Student: How does a binder grip a site where exposed tryptophans and leucines lie among charges of both signs? The target is a sulfotransferase family protein from Pseudomonadota, and the binder is an 88-residue minibinder.

Target sequence: MKLFVIGFPKSGTTTLNKALEASGMSALHWRQGEKFLGKMIYDAYMAGEDPLRDFADIDCITQADVCLPRHKLNYWPNLDFQIIAAIRRYHPDCLLALNYRDPVKVVSSMNRWLDMRKRFIASDIPGLPKGFGAKDSELLTWIEGHYDACRRLLGSDPNFFEYDIEDPKAPQILSERLGIELAWWGKANVNEAA

Starting binder: RPPTLKEDSLQLLRAHLRQIRTEGAPSAVIAAAERFYRSVDRNPEPTADEIERQAEQLAADFPKFAHGLLLKLIDLLEEHDNRNGGDN

In silico complex, binder last:
Amino acid sequence: MKLFVIGFPKSGTTTLNKALEASGMSALHWRQGEKFLGKMIYDAYMAGEDPLRDFADIDCITQADVCLPRHKLNYWPNLDFQIIAAIRRYHPDCLLALNYRDPVKVVSSMNRWLDMRKRFIASDIPGLPKGFGAKDSELLTWIEGHYDACRRLLGSDPNFFEYDIEDPKAPQILSERLGIELAWWGKANVNEAA
Amino acid sequence: RPPTLKEDSLQLLRAHLRQIRTEGAPSAVIAAAERFYRSVDRNPEPTADEIERQAEQLAADFPKFAHGLLLKLIDLLEEHDNRNGGDN
Repeated sequence: MKLFVIGFPKSGTTTLNKALEASGMSALHWRQGEKFLGKMIYDAYMAGEDPLRDFADIDCITQADVCLPRHKLNYWPNLDFQIIAAIRRYHPDCLLALNYRDPVKVVSSMNRWLDMRKRFIASDIPGLPKGFGAKDSELLTWIEGHYDACRRLLGSDPNFFEYDIEDPKAPQILSERLGIELAWWGKANVNEAA
Repeated sequence: RPPTLKEDSLQLLRAHLRQIRTEGAPSAVIAAAERFYRSVDRNPEPTADEIERQAEQLAADFPKFAHGLLLKLIDLLEEHDNRNGGDN
């Protein structure tokens, strides 16, 4: 594993995943077929094994979370510092990337994306206990609290870094840390699949 | 021009209907999937929320047959949101 993203959904994870794949890296985003990355990570961790045991051929995980509580899927290894610490122990050279986005914009996207707020309220999430998330202020506290925790706990780790998804330097920062040249960076406004 | 959310969703729903018929799904499952298809087809501008809500309900009622459809529709909705300036 070369890169593991430890920030939030609605923070450019699809764009990052597409950019990494376009650059010849293997990248996973929330699921691999009918298997959920977050569940696979917790299953390995709870077995007392390497949390990333099932991803030996994968370069990057861009989004590890899934929150579909009606289907009993609620896994957030990307926000769980016990899991993050285990990844650091087993994979000391893996980059931990905080995909920073303005928390106000993250909350705005969460409010527009399907039933995402209702799913969060119904779920126990690291830093957001079940029943919280009904107010924008609670979501902001959650996001900002996680950003602060990453900086305090990982800020001295040479393999931790942040990038801002709206920073025009973000592709350069990612390219330098990964030792690659990103071929594409940006939002797709048209369908480009043949 | 690229396919609209409606066009892509109907294509996916048609493929799902073909698959569950081939797998011998119960008539109640097929009827529910057909109602979902017709609901999208009759709406000139279906929203991502409407499509996702119906997909979740179908998968909750018939997880064996519709869980895979829900996952594919979430991916499709994320792709369309990304095209329209959303950041996932």

Tutor: It has to cover greasy side chains without stranding charged ones away from water or a partner. Every structure and binding outcome here is computed, and none is measured.

Student: Binder E79, in helix 4, forms a salt bridge with target K18. Is E79L a gain-of-affinity swap?

Tutor: No, it is predicted to reduce affinity. The variant has no reliable bound pose, but losing the acid near target K18 is a plausible cause.

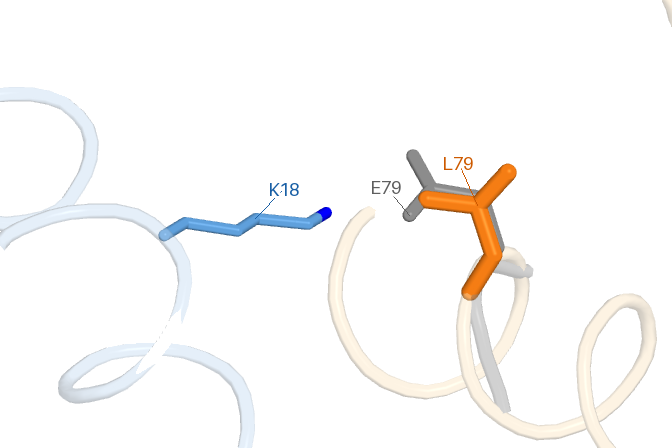
E79L beside target K18, with the old side chain gray, the new one orange and the target blue. Only one of the repeated predictions is pictured each time, with dashes for its possible hydrogen bonds; the text goes by what most predictions agree on, which may be fewer bonds.

Student: Binder D49, in helix 3, grazes target L114 and D115. Suppose D49S is introduced. What happens to binding?

Tutor: The prediction is little change. Serine still brushes target L114, so the acid seems to contribute little. The starting design remains the current lead.

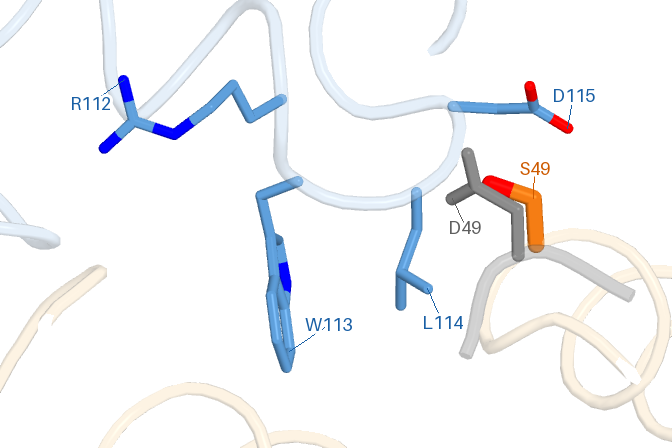
D49S with target R112, W113, L114 and D115.

Student: Binder E56, in helix 3, pairs with target R70 and R119. Does the E56D version improve on the current lead?

Tutor: Yes, predicted binding improves, and it becomes the current lead. Aspartate keeps the salt bridge to target R70, gives up R119 and hydrogen-bonds to H71. The shorter acid probably fits that adjacent pair better.

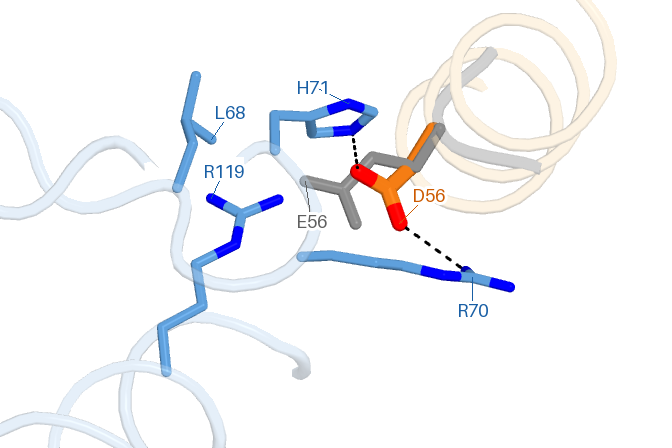
E56D with target L68, R70, H71 and R119.

Student: Binder L70, in helix 4, rests against target H71. Would L70R hurt how the binder sticks?

Tutor: Yes, it's predicted to hurt badly, and no dependable pose emerges. Arginine likely spoils a nonpolar contact while bringing positive charge near the target's own arginines.

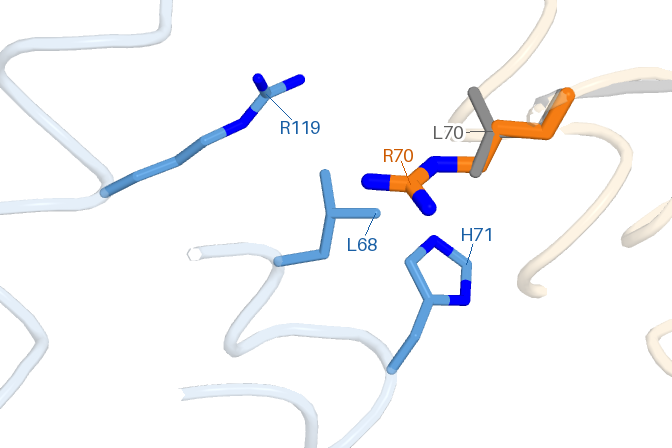
L70R laid onto the earlier design's pose, with target L68, H71 and R119.

Student: In the current lead, binder D49 hydrogen-bonds to the backbone of target L114. Does D49S raise affinity in this setting?

Tutor: No, computed affinity is about unchanged, so D49 stays. Serine only skims target R112 and L114, while binder D87 gains a backbone hydrogen bond with target S11. The bond from D49 appears dispensable.

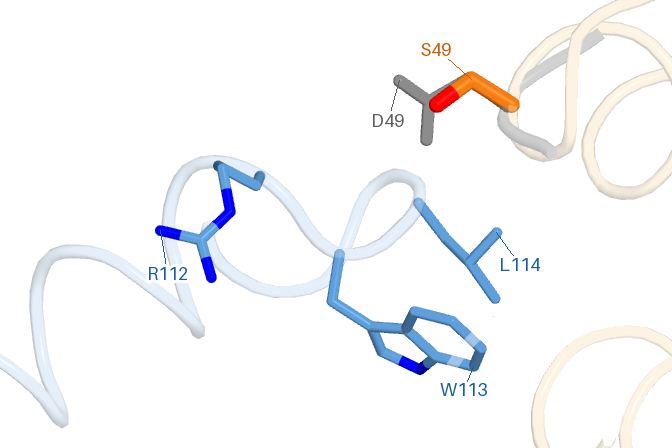
D49S with target R112, W113 and L114.

Student: Binder N88 ends the tail and, in this lead, just reaches target K10. What happens with N88Q?

Tutor: Little change in binding is expected, and N88 stays. Glutamine lies lightly along target K10 through T15, apparently without a firm hold.

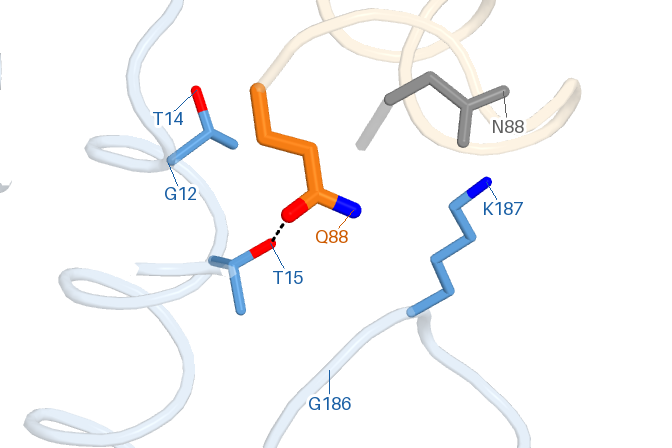
N88Q, with the old binder laid onto the new pose, near target G12, T14, T15, G186 and K187.

Student: Binder E79 has no steady target contact in the current lead. Does the E79K version bind better?

Tutor: No, predicted binding falls sharply, with no trustworthy pose. Direct contacts don't explain this. Since leucine also loses ground, negative charge near target K18 may help at a distance, where lysine would be repelled.

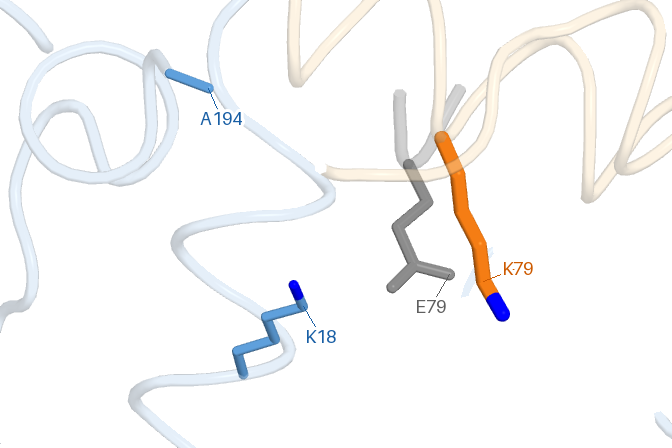
E79K with target K18 and A194.

Student: Binder D75, in helix 4, hydrogen-bonds to target W30 and forms a salt bridge with R31. Would D75E hurt?

Tutor: Yes, it's predicted to hurt. Glutamate keeps both interactions and leans on target W30, but binder D81 loses its salt bridge to target K10. The extra methylene may nudge the helix out of position.

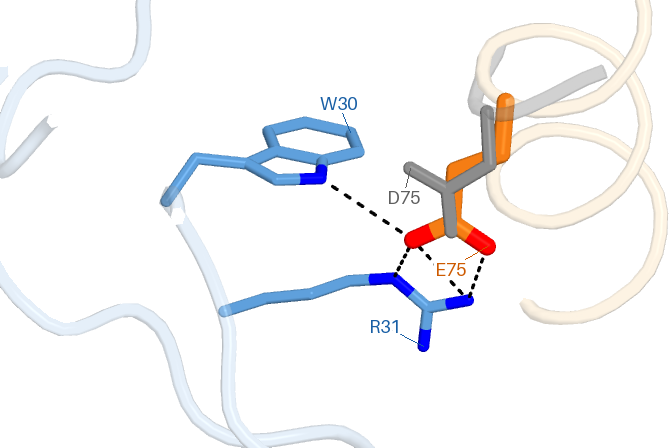
D75E with target W30 and R31.

Student: Binder H67, in helix 4, sits against target F36. Is H67F a gain-of-affinity swap?

Tutor: Yes, modelled affinity improves greatly, making E56D+H67F the current lead. Phenylalanine contacts target F36, H71 and L73, although binder E52 loses its salt bridge to target R119. This largely greasy patch probably prefers a nonpolar side chain to histidine.

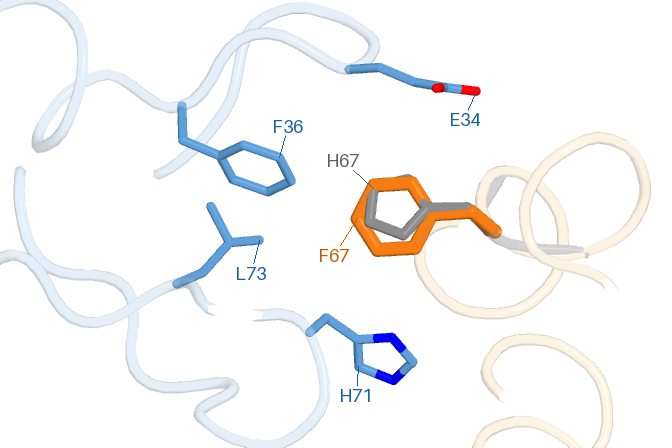
H67F with target E34, F36, H71 and L73.

Student: Binder A59, in helix 3, makes only faint contact with target H71. Suppose it becomes glutamine, A59Q?

Tutor: Binding is expected to weaken. Glutamine presses on target H71, but binder R53 loses a salt bridge to target D115, and binder F67 leaves target L73. The added bulk may displace its neighbours.

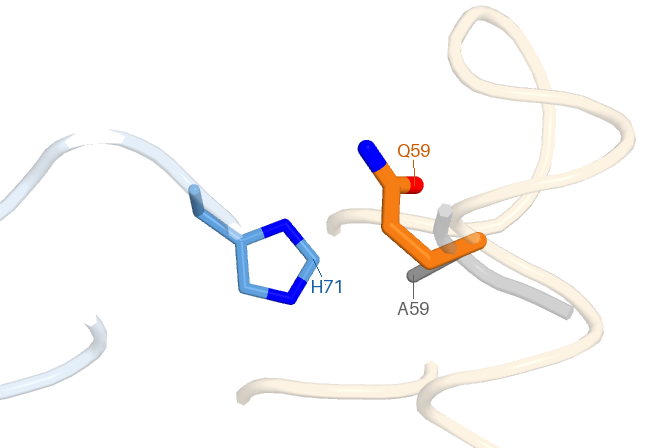
A59Q with target H71.

Student: Binder E78, in helix 4, lies against target W113. Does E78Q improve on the current lead?

Tutor: No, predicted binding is on a par, so E78 stays. Glutamine only grazes target H29 and W30, while binder N82 gains a hydrogen bond to target T15. The charge here seems unnecessary.

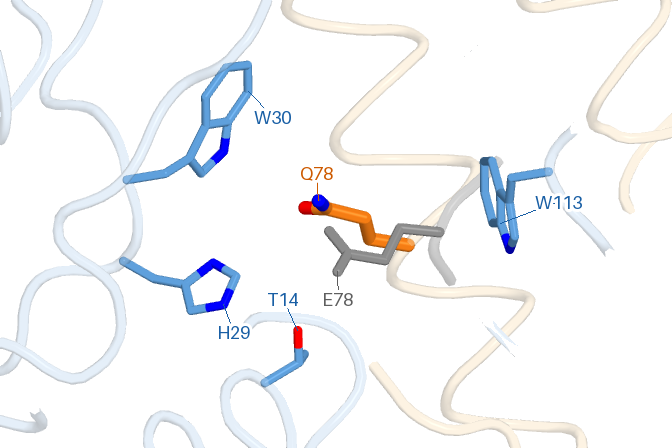
E78Q with target T14, H29, W30 and W113.

Student: Binder E52, in helix 3, touches target L114 and sits near the like charge of target D115. Would E52F hurt?

Tutor: No, it's predicted to help, and it joins the current lead. The ring contacts target L68 and L114. Elsewhere, binder F67 reaches target E34, and binder L71 gains a backbone hydrogen bond to target R31. Covering both leucines probably helps, perhaps along with relief of the repulsion.

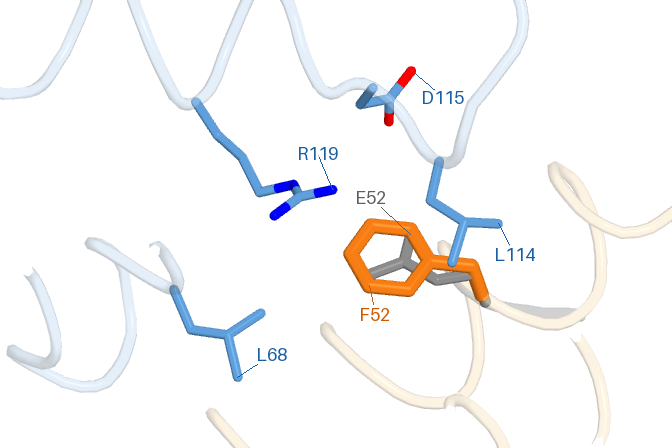
E52F with target L68, L114, D115 and R119.

Student: Binder D56 holds target R70 by a salt bridge and H71 by a hydrogen bond. Does D56K gain affinity?

Tutor: No, it reduces computed affinity. Lysine pairs with target D115 instead. Binder F52 trades target L68 for D115, binder R53 stops resting on that aspartate, and binder D49 loses its bond to target L114. The new salt bridge apparently cannot repay these losses.

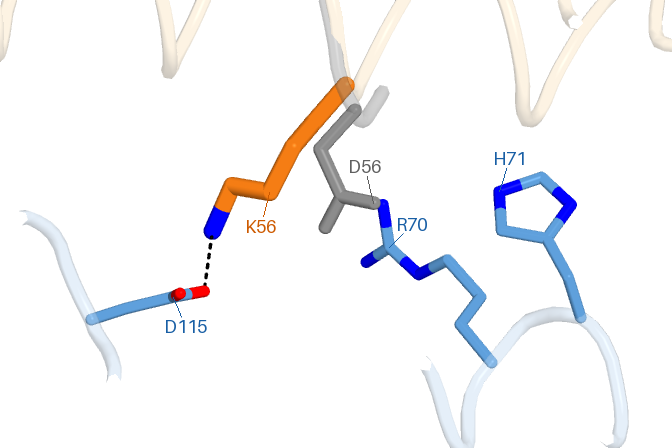
D56K with target R70, H71 and D115.

Student: Binder F67 now contacts target E34, F36, H71 and L73. Suppose F67V is introduced?

Tutor: Predicted binding changes little, and F67 stays. Valine merely brushes target H71, so the contacts don't explain the tie. The earlier gain may owe more to replacing histidine with something nonpolar than to the ring's reach.

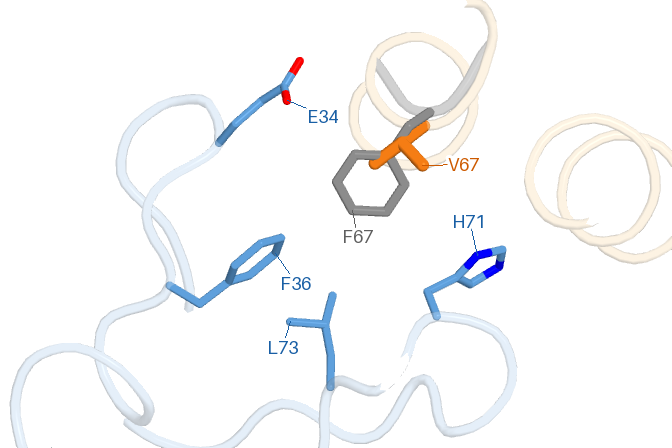
F67V with target E34, F36, H71 and L73.

Student: Binder G68, in helix 4, hardly meets target E34. Does the G68Y version bind better than the current lead?

Tutor: No, modelled binding is comparable, and the swap isn't kept. Tyrosine settles against target E34, but binder F67 loses that contact and binder L71 loses its bond to target R31. The changes may cancel.

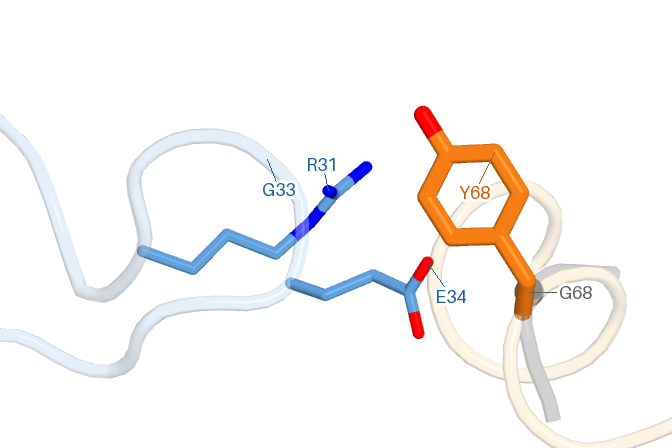
G68Y with target R31, G33 and E34.

Student: Would G68A, at that same glycine beside target E34, hurt?

Tutor: No real effect is predicted, so glycine stays. Alanine touches target E34 just as faintly, which suggests a tolerant position.

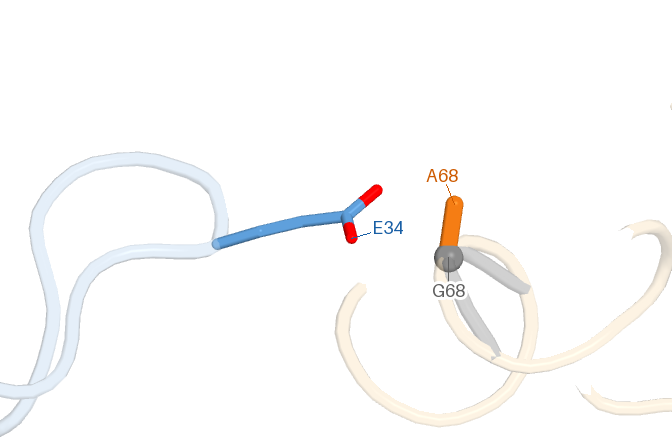
G68A with target E34.

Student: Binder F52 covers target L68 and L114. Is F52L a gain-of-affinity swap?

Tutor: No, predicted affinity drops steeply. Leucine keeps target L114 but misses L68, and binder N88 loses a hydrogen bond to target K10. Leucine is uncharged too, so phenylalanine's advantage over glutamate probably comes from size and shape more than from removing charge.

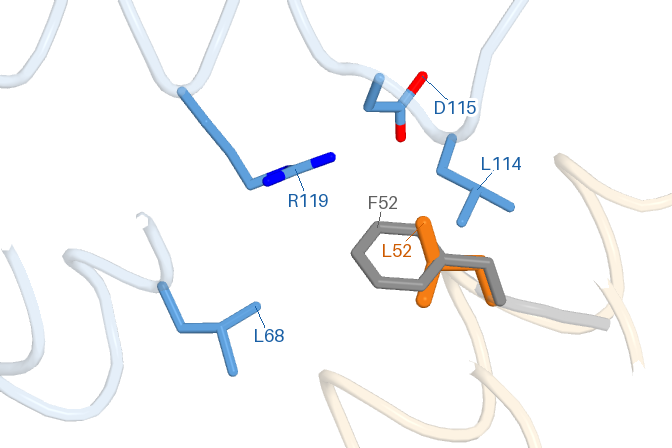
F52L with target L68, L114, D115 and R119.

Student: Binder A59 still only skims target H71. What happens to binding with A59E?

Tutor: It is predicted to weaken. Glutamate forms a salt bridge with target R70 and hydrogen-bonds to H71 while lying against it, and binder D56 adds a backbone hydrogen bond to target R70. Yet binder F52 shifts from target L68 to D115, binder D49 loses its bond to target L114, and binder R53 no longer rests on target D115. As with glutamine, a longer side chain seems to unsettle helix 3.

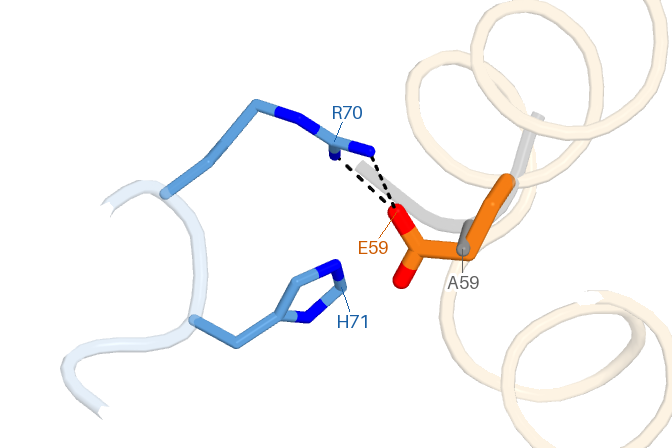
A59E with target R70 and H71.

Student: Which variant ranks best overall?

Tutor: E52F+E56D+H67F, which is predicted to bind far better than the start and has a confidently modelled interface.

Its sequence: RPPTLKEDSLQLLRAHLRQIRTEGAPSAVIAAAERFYRSVDRNPEPTADEIFRQADQLAADFPKFAFGLLLKLIDLLEEHDNRNGGDN

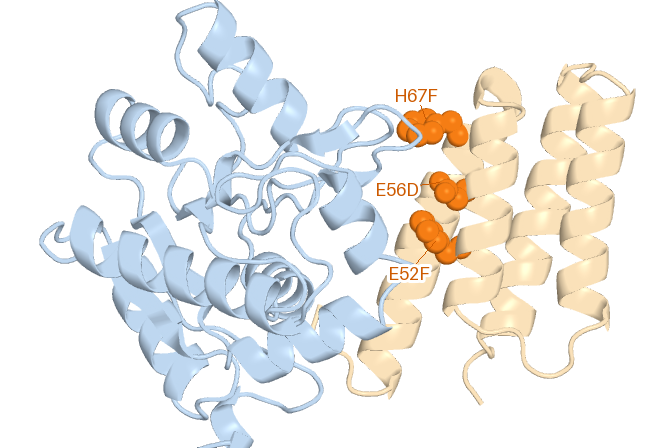
The whole final complex, with the target pale blue, the binder pale orange and the side chains of E52F+E56D+H67F as orange spheres.

Student: So what does this target want from a binder?

Tutor: The predictions favor a nonpolar core bordered by well-placed acids. On helix 3, that means phenylalanine at 52 to span target L68 and L114, aspartate at 56 for target R70 and H71, and a small residue at 59. On helix 4, they favor phenylalanine or valine at 67, leucine at 70 against target H71, aspartate at 75 for target W30 and R31, and an acid at 79.

Other contacts appear in the model, though no swap tests them. Binder L71 and I74 cover target W30, binder L77 covers target W113 and L114, and binder D81 and D87 pair with target K10 and R101 respectively. Binder positions 49, 68, 78 and 88 tolerate the swaps tried.

The predictions disfavor positive charge at binder 56, 70 or 79, leucine at 52 or 79, and longer side chains at 59 or 75, where added local contacts come with losses elsewhere in the interface.